The surface that the binder covered lies on BrnT family toxin, the toxin half of a bacterial toxin-antitoxin pair. Its middle was greasy: strand residues V50, V51 and F52 lay close to L47, in the loop just before them. Acidic D45 and D48 sat near that loop, the stretch from Y9 to A15 ran along another side, and D104 and A105 formed a helical edge. The sequence shown may be one domain of the protein.

Target sequence: MDTGTDRPYHGLVDAPNDFEWDDAKASANEAKHGISFETAASVFDDLDRVVFEDGRRAYGEMRFAAIGVTAKGVLFVAFTMRGEAVRIISARPANRKERRRYSDAGGKADGNRT

The binder was an antibody Fv, a heavy and a light variable domain. Its residues carry the prefixes H: and L:, and are numbered sequentially along each chain; residues without a prefix belong to the target.

Starting binder: VH: QVQLQESGPGLVKPSETLSLTCTVSGGSINVDFQYWGWIRQPPGKGLEWIGSIDSSGSAKYNPSLKSRVTISVDTSKNQFSLKMNSMTAADTAVYYCARGNIVIFGNLPPSDRSYFIYWGQGTLVTVSS VL: QSALTQPPSVSGAPGQRVAISCTGSSANIGAGNSVHWYQQLPRTAPKLLIYGSKKRPSGVPDRFSGSQSGTSASLVITGLQPEDEADYFCQSYDDSLGAKVFGTGTKVTVL

Predicted starting complex, target first:
Amino acid sequence: MDTGTDRPYHGLVDAPNDFEWDDAKASANEAKHGISFETAASVFDDLDRVVFEDGRRAYGEMRFAAIGVTAKGVLFVAFTMRGEAVRIISARPANRKERRRYSDAGGKADGNRT
Amino acid sequence: QVQLQESGPGLVKPSETLSLTCTVSGGSINVDFQYWGWIRQPPGKGLEWIGSIDSSGSAKYNPSLKSRVTISVDTSKNQFSLKMNSMTAADTAVYYCARGNIVIFGNLPPSDRSYFIYWGQGTLVTVSS
Amino acid sequence: QSALTQPPSVSGAPGQRVAISCTGSSANIGAGNSVHWYQQLPRTAPKLLIYGSKKRPSGVPDRFSGSQSGTSASLVITGLQPEDEADYFCQSYDDSLGAKVFGTGTKVTVL
């Protein structure tokens, strides 16, 4: 059943407290990008984060992205919602377009650019 | 960092229309999943949400005020505005503009359960004959 | 009557713990809608203090904590400081009214 009907993002709206992920994907992501999913989860502590739908028909599962600042700089974090938990799919450094999108929203990632 | 500044008249006569503008600096108003709101506070009283608008111009209003309130956005000027008709003495308050975040999931209606992160300094509007 | 009720005032000495209740109904807090808290210093705009019932924005000390249970929420300040003297407002969404609602406000006095 398509459950996007009643309370699909309760935890996300309320600032998520629980995170989950596939451990193998987390290890591969850290090997590739130097970014742990624990670090990626901190993007949701950034009140200036930009969140958007990253694909409509992920096989009954809505896919989202967050752009926000972490201890590893501005990251692009792909995720889905599993009840109140955020399921992290991947995390990487934001590219130039994504950093521009973040700074346009008031984020400080590019605060030193003149 | 994002800053908001209210501008408009401090004095409005009864039955007239209040018109306020909020100018946003340090960030663009044209950003998905951000929500721009008006909140008021009568002197010595609590806060009342008036309404909010996203960058597409989609607005939601407090039902108690909806019949006389219009909120609009002008992304080219990085501003959003409040018009409130038929002002009375009960409408005397400090008016704040503010930015909050909201998440929209696909084809579901946006959740209006957000909070307000950045606030303007507020502007006192007095309704007096 | 407000949809969210708070005590009009609470007080404590420096270093003490104070708690502020925010009492709602099945239409708001009891519906599972989160509670946010704002601090308002005299003659200033409100400042977000707690969001999502218990999350602290960057820069808010950990002596501020929030919780939610049933139809009520609570803001707790431990280690009370003189600069905590302010008005505090809770906020939620009321499903029945179709509106964001603020609590009646609580003045915290530091003795």
């Amino acid at each position: 059943m398509d459950t996007g009907t009643d309370r699909p993002y309760h935890g996300l709206v309320d600032a998520p407290n629980d995170f989950e992920w596939d451990d193998a994907k987390a290890s591969a992501n850290e090997a590739k990008h130097g970014i742990s999913f624990e670090t990626a989860a901190s993007v949701f502590d950034d009140l200036d984060r930009v969140v958007f739908e990253d694909g409509r028909r992920a096989y009954g599962e809505m896919r989202f992205a967050a752009i926000g600042v972490t201890a590893k700089g501005v990251l692009f974090v792909a995720f889905t919602m599993r009840g109140e938990a955020v399921r992290i799919i991947s995390a990487r450094p934001a590219n130039r377009k994504e950093r521009r999108r973040y700074s346009d929203a008031g984020g400080k990632a590019d605060g030193n650019r003149t | 960092q994002v800053q908001l500044q209210e501008s408009g008249p401090g004095l409005v006569k009864p039955s007239e229309t209040l018109s306020l503008t909020c100018t946003v600096s340090g960030g663009s108003i044209n950003v998905d999943f951000q929500y721009w709101g008006w909140i008021r506070q009568p002197p010595g009283k609590g806060l009342e949400w008036i309404g909010s608008i996203d960058s597409s111009g989609s607005a939601k209003y407090n039902p108690s005020l909806k019949s006389r309130v219009t909120i609009s956005v002008d992304t080219s000027k990085n501003q959003f505005s409040l018009k409130m008709n038929s002002m009375t003495a009960a409408d005397t308050a400090v008016y704040y503009c503010a930015r909050g975040n909201i998440v929209i999931f696909g084809n579901l209606p946006p959740s209006d359960r957000s909070y307000f992160i950045y606030w303007g300094q507020g502007t006192l509007v007095t309704v007096s004959s | 009557q407000s949809a969210l009720t708070q005590p009009p005032s609470v007080s404590g000495a420096p270093g003490q713990r104070v708690a502020i209740s925010c009492t709602g109904s099945s239409a708001n807090i009891g519906a599972g809608n989160s509670v946010h808290w704002y601090q308002q210093l005299p003659r200033t705009a409100p400042k977000l203090l707690i969001y999502g019932s218990k999350k602290r924005p960057s820069g808010v000390p950990d002596r501020f904590s929030g919780s939610q249970s049933g139809t009520s929420a609570s803001l707790v300040i431990t280690g009370l400081q003189p600069e905590d003297e302010a008005d505090y407002f809770c906020q939620s969404y009321d499903d029945s009214l179709g509106a964001k609602v603020f609590g009646t406000g609580t003045k915290v006095t530091v003795l």

All structures here were predicted, and whether one version should bind better than another was judged by computation from those models; nothing was tested at the bench.

In the starting model, H:F33 packed on V51 and F52, while H:V31 lay against A105 and the backbone of H:S28 hydrogen-bonded with that of D104. H:R99 formed a salt bridge with D48 and, like H:N101, a side-chain hydrogen bond to the backbone of L47. H:F105 rested on Y9, H:I117 on L47, and H:Y118 both packed on D48 and hydrogen-bonded to it. From the light chain, L:Y51 covered A15 and L47, L:P57 touched L47, and L:K55 packed on A15 and paired its charge with D45. This was the first reference.

The first step made two replacements, H:D32->G in CDR-H1 and H:R113->G in CDR-H3. Neither old side chain had a steady contact with the target. The double variant was less likely to bind, by the model, and the reference stayed. Neither glycine was placed with confidence, so the contacts don't explain the result; losing two charged side chains may have mattered, but the pair can't be separated.

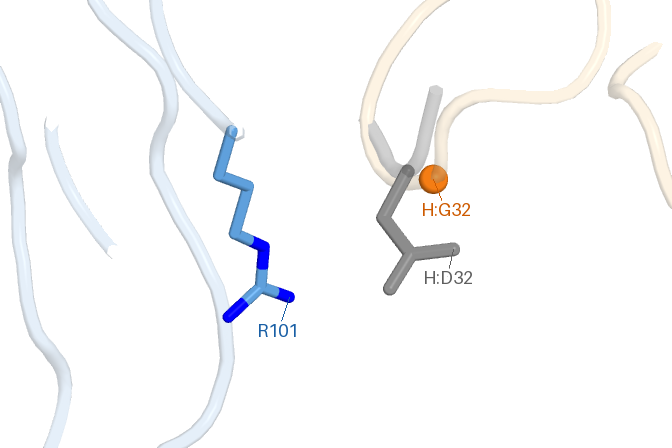
H:D32->G, with the old side chain in gray, the new one in orange and target residue R101 in blue. Throughout, dashed lines are the polar contacts of just the one model drawn; the description keeps to bonds found in a majority of the models.

Next came H:F105->L, alone, in CDR-H3. The phenylalanine had packed on Y9. By the model, the variant was about as likely to bind as the reference, which was kept. The leucine only grazed Y9 and V13, but the binder settled in a shifted pose where L:L48 packed on L47. That new contact may have made up for the weaker one.

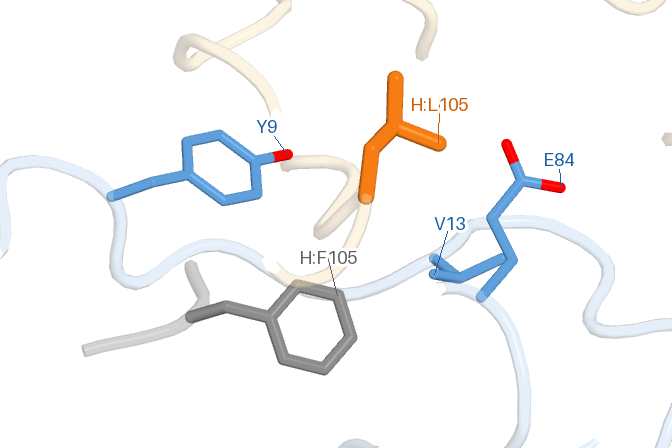
H:F105->L near Y9, V13 and E84, with the old binder laid onto the new pose.

The following step returned to H:D32, this time with H:D32->Y. The aspartate still had no steady partner on the target. The model rated this variant less likely to bind, and the aspartate stayed in the reference. The tyrosine had no reliable placement, so no contact accounts for the drop. Like the glycine before it, though, it removed a negative charge, which may be what this spot favors.

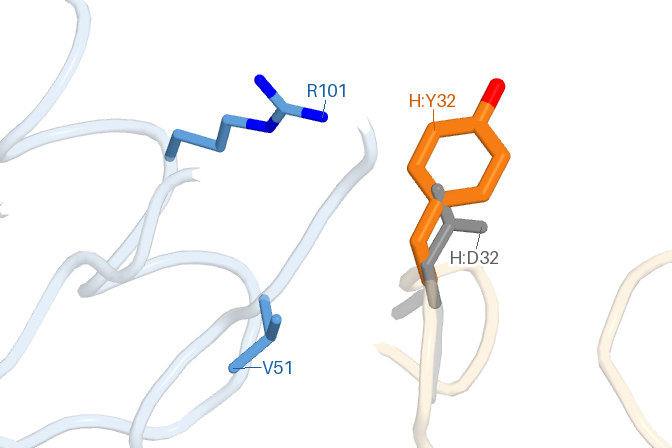
H:D32->Y, with target residues V51 and R101.

Another step changed CDR-H3 at H:P110->Y. The proline had touched nothing on the target steadily. With tyrosine there, the binder was more likely to bind, by the model, and H:Y110 was carried forward in a new reference. The pose shifted, the tyrosine packed on R7, and its side chain hydrogen-bonded to the backbone of Y9. A plausible reason is that tyrosine offers both a broad ring and a polar hydroxyl, where proline has neither.

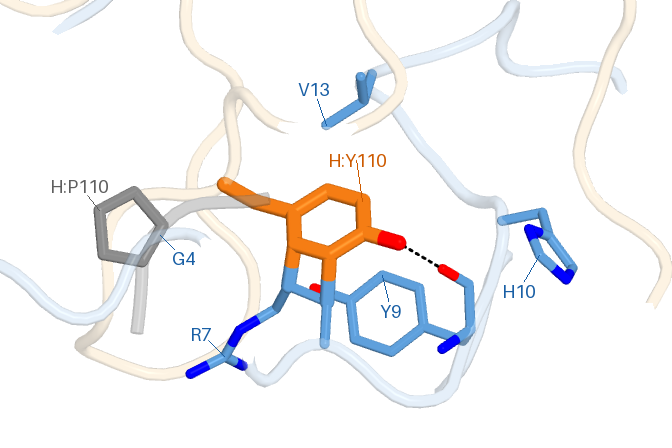
H:P110->Y near G4, R7, Y9, H10 and V13, with the old binder laid onto the new pose.

H:F33->V then tested the CDR-H1 residue that packed on V51 and F52. The result was a near tie: the variant was about as likely to bind, by the model, and the reference kept its phenylalanine. The smaller valine packed on V50 instead. In the shifted pose, H:D32 gained a salt bridge with R101 and H:I104 packed on F52 and E53, while H:N101 lost its hydrogen bond to L47 and H:Y115 its packing there. The gains and losses may simply have balanced.

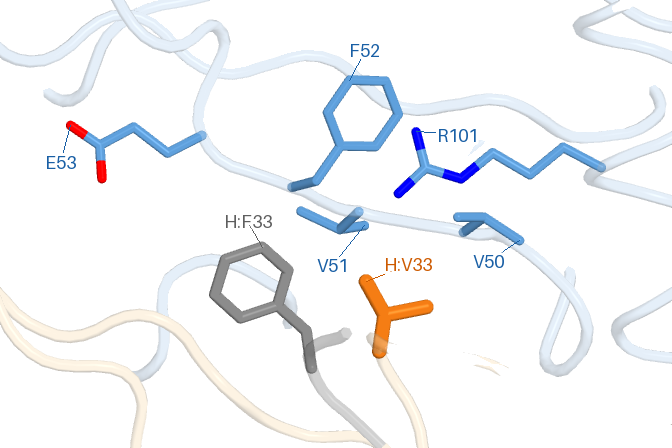
H:F33->V, with target residues V50, V51, F52, E53 and R101.

In the next step the replacement was H:F105->P. In the current reference, this phenylalanine packed on R7 and Y9. Again the model saw little difference, with the variant about as likely to bind, and H:F105 was retained. The proline packed on F64 in a shifted pose, and L:K55 no longer packed on A15. As with leucine, a different nonpolar residue seemed to be tolerated here, perhaps because the loop could find another greasy neighbor.

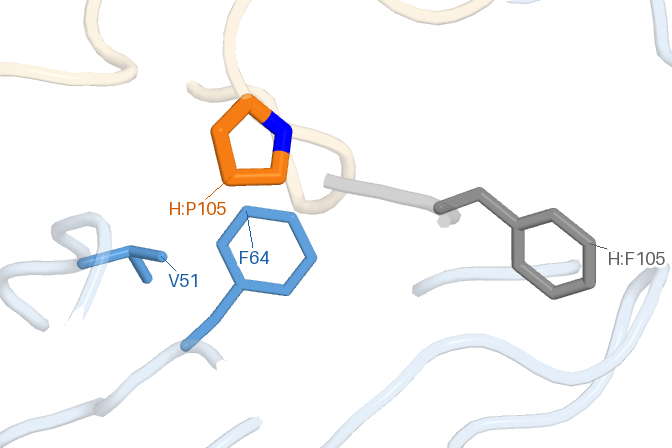
H:F105->P near V51 and F64, with the old binder laid onto the new pose.

A paired step joined H:D54->N in CDR-H2 with L:Y51->V in the light-chain framework. H:D54 had only brushed M1, whereas L:Y51 packed on A15 and L47. Together they left the binder less likely to bind, by the model, so neither was carried forward. The asparagine had no steady contact and the valine merely skimmed D14 and A15, although H:I104 gained packing on V51. Valine is probably too small to replace the tyrosine's cover over L47, but the pairing leaves that unproven.

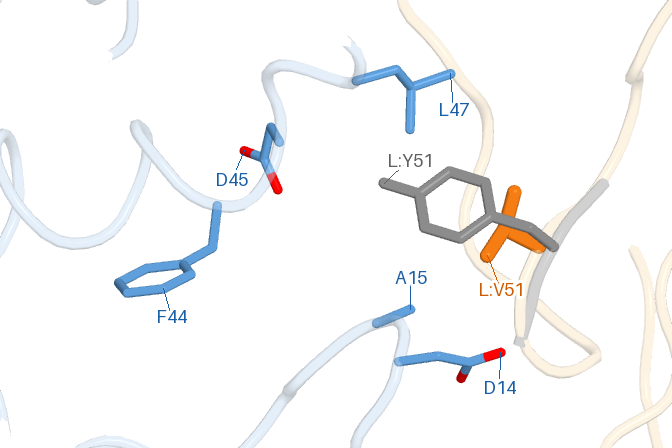
L:Y51->V, with target residues D14, A15, F44, D45 and L47.

Two heavy-chain residues changed in the step after that: H:K60->N in CDR-H2 and H:V103->F in CDR-H3. The lysine had lightly touched D2, G4 and T5, and the valine packed on L12 and V13. The model put this version as more likely to bind, and both replacements entered the reference. H:N60 touched nothing steadily, while H:F103 packed on V13 and D14 in a shifted pose. The larger aromatic surface may have helped, though the two changes were never tried apart.

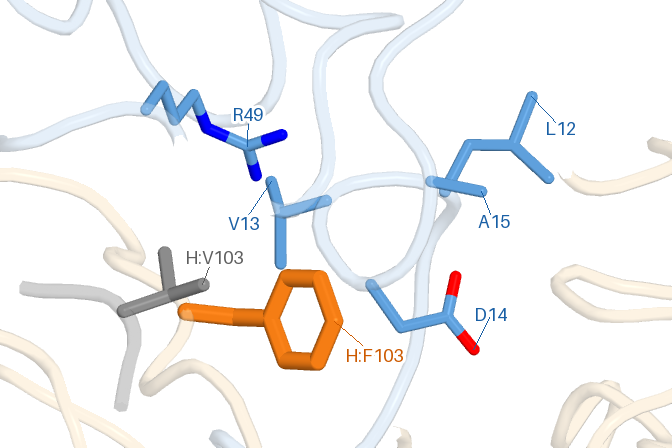
H:V103->F, with target residues L12, V13, D14, A15 and R49.

Then came H:D112->I in CDR-H3 together with L:D95->L in CDR-L3. Neither aspartate had a steady contact in the reference. Swapping both for greasy residues changed little: by the model, the binder was about as likely to bind, and the reference was left alone. The new side chains had no steady contacts either, which fits the small effect.

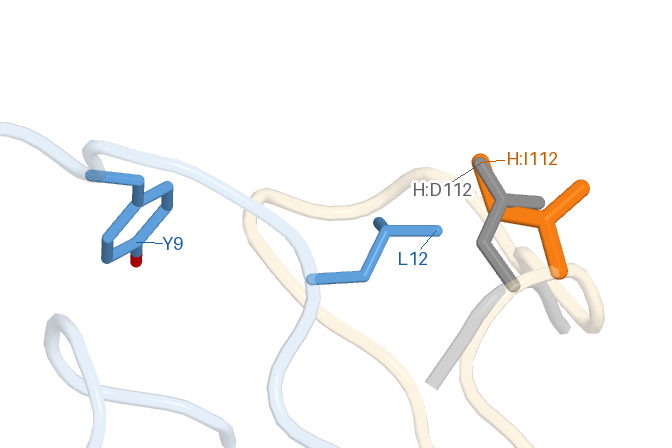
H:D112->I, with target residues Y9 and L12.

H:R113->S took up the other CDR-H3 position from the opening step. By now the arginine packed on Y9. This replacement made the binder much less likely to bind, by the model, and was dropped. The serine only skimmed H10, G11 and D14, and elsewhere H:F33 lost its packing on F64 and H:I104 its packing on M81. Serine is short and uncharged, so it probably could not replace the arginine's reach.

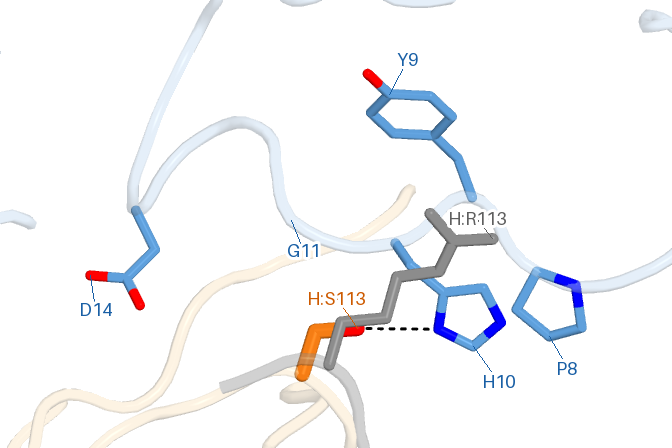
H:R113->S, with target residues P8, Y9, H10, G11 and D14.

The next pair was H:F33->D and H:F105->Q. H:F33 packed on V51, F52 and F64, and H:F105 on G83 and E84. With both replaced, the binder was far less likely to bind, by the model, and the phenylalanines stayed. Neither new residue was placed reliably. A charged aspartate is a poor match for the greasy patch under H:F33, which may be the main problem, but the glutamine's share is unknown.

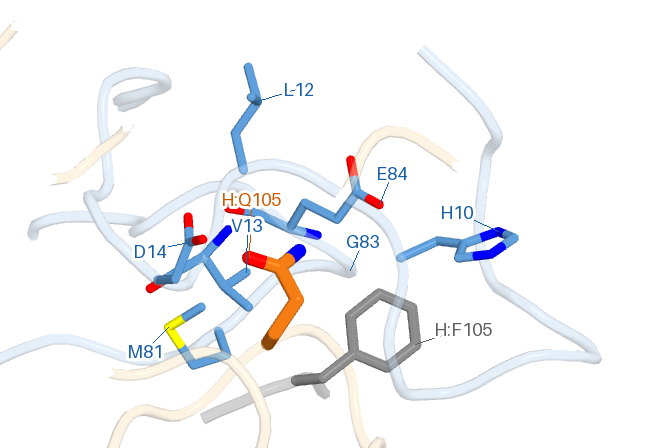
H:F105->Q near H10, L12, V13, D14, M81, G83 and E84, with the variant laid onto the earlier design's pose.

One step then paired H:F103->S with L:Y51->F. The first phenylalanine packed on V13 and D14, and the light-chain tyrosine on A15 and L47. By the model's estimate, the result was much less likely to bind, and the reference stood. The serine's side chain hydrogen-bonded to the backbone of V13, and L:F51 still packed on L47 but not A15. H:F105 moved from E84 to M81, H:F33 lost F64, and H:N107 lost its packing on M62. One hydrogen bond probably could not repay the lost aromatic packing, though the two changes can't be told apart.

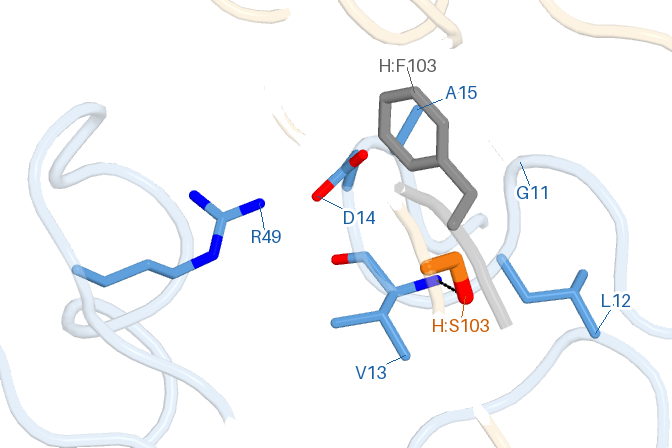
H:F103->S, with target residues G11, L12, V13, D14, A15 and R49.

H:Y35->A in CDR-H1 and L:N33->L in CDR-L1 were made together next. The tyrosine had no steady contact with the target, and the asparagine just touched Y9. The pair was more likely to bind, by the model, and both replacements were carried forward. H:A35 still touched nothing, L:L33 packed on H10, and H:R99 lost its salt bridge with D48. The leucine's new packing is the likelier help, but no variant isolated it.

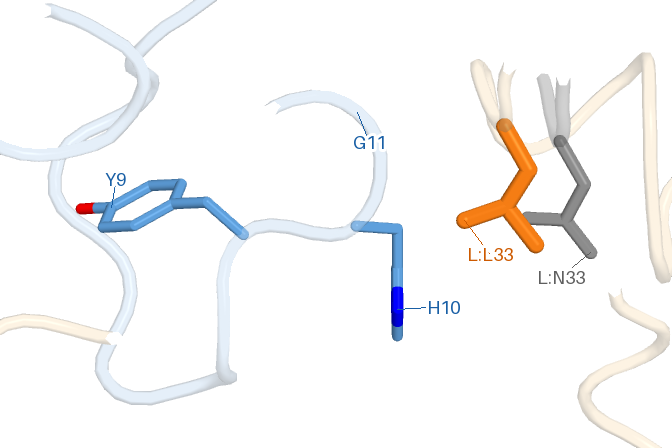
L:N33->L, with target residues Y9, H10 and G11.

Two more CDR-H3 replacements followed, H:I102->R and H:L108->Y. Neither old side chain had a steady contact with the target. The model judged the pair less likely to bind, and the reference did not change. The arginine and tyrosine made no steady contacts either, so the interface offers no explanation.

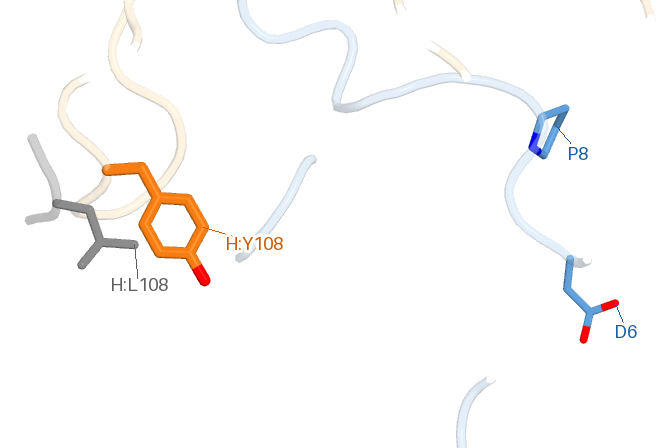
H:L108->Y, with target residues D6 and P8.

The last step combined H:F33->L with H:Y118->H. The phenylalanine packed on V51, F52 and F64, while the tyrosine packed on D48 and hydrogen-bonded to it. The variant was much less likely to bind, by the model, and neither replacement was kept. The leucine reached only V51, and the histidine kept the hydrogen bond but lost the packing. H:R99 regained its salt bridge with D48, yet H:F103 lost L12. Less aromatic packing at both positions may explain the drop, without showing which mattered more.

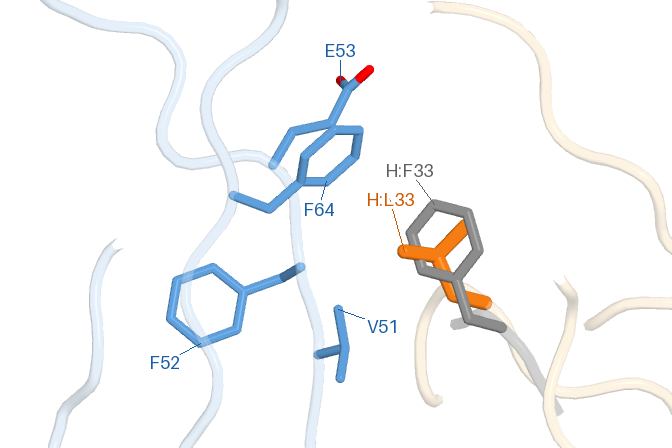
H:F33->L, with target residues V51, F52, E53 and F64.

The best design was therefore the reference that entered that step, carrying H:Y35->A, H:K60->N, H:V103->F, H:P110->Y and L:N33->L. It was far more likely to bind than the starting binder, by the model, though its interface was predicted with only moderate confidence.

Final binder: VH: QVQLQESGPGLVKPSETLSLTCTVSGGSINVDFQAWGWIRQPPGKGLEWIGSIDSSGSANYNPSLKSRVTISVDTSKNQFSLKMNSMTAADTAVYYCARGNIFIFGNLPYSDRSYFIYWGQGTLVTVSS VL: QSALTQPPSVSGAPGQRVAISCTGSSANIGAGLSVHWYQQLPRTAPKLLIYGSKKRPSGVPDRFSGSQSGTSASLVITGLQPEDEADYFCQSYDDSLGAKVFGTGTKVTVL

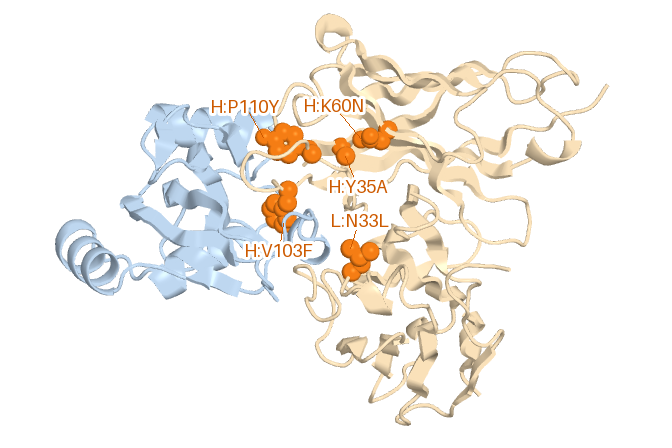
The whole final complex, with the target in pale blue, the binder in pale orange and the side chains that differ from the start as orange spheres.

For this target, the predictions favored a greasy, largely aromatic center framed by polar and charged contacts. H:F33 covered V51, F52 and F64: valine came out about even, but the pairs containing leucine or aspartate fell far behind, so a large nonpolar side chain looked safest and a charge unwise. H:F103, on L12 and D14, appeared to suit an aromatic better than a small polar residue, though both its tests were paired. H:F105 tolerated leucine and proline; glutamine was tried only beside a damaging partner or as one itself. L:Y51 was best left as tyrosine over A15 and L47, again on paired evidence.

Around that center, H:R113 was worth keeping long and basic; in the final model it hydrogen-bonded to H10. H:D32 was best left acidic, although its role was unclear. H:Y118 served D48 with both ring and hydrogen bond, and L:K55 matched acidic D45. L:L33 added nonpolar contact at H10. H:Y110 helped when introduced, but had no listed contact in the final model, so its benefit may be indirect. Changes at residues without target contacts still called for caution, since some were neutral and others costly.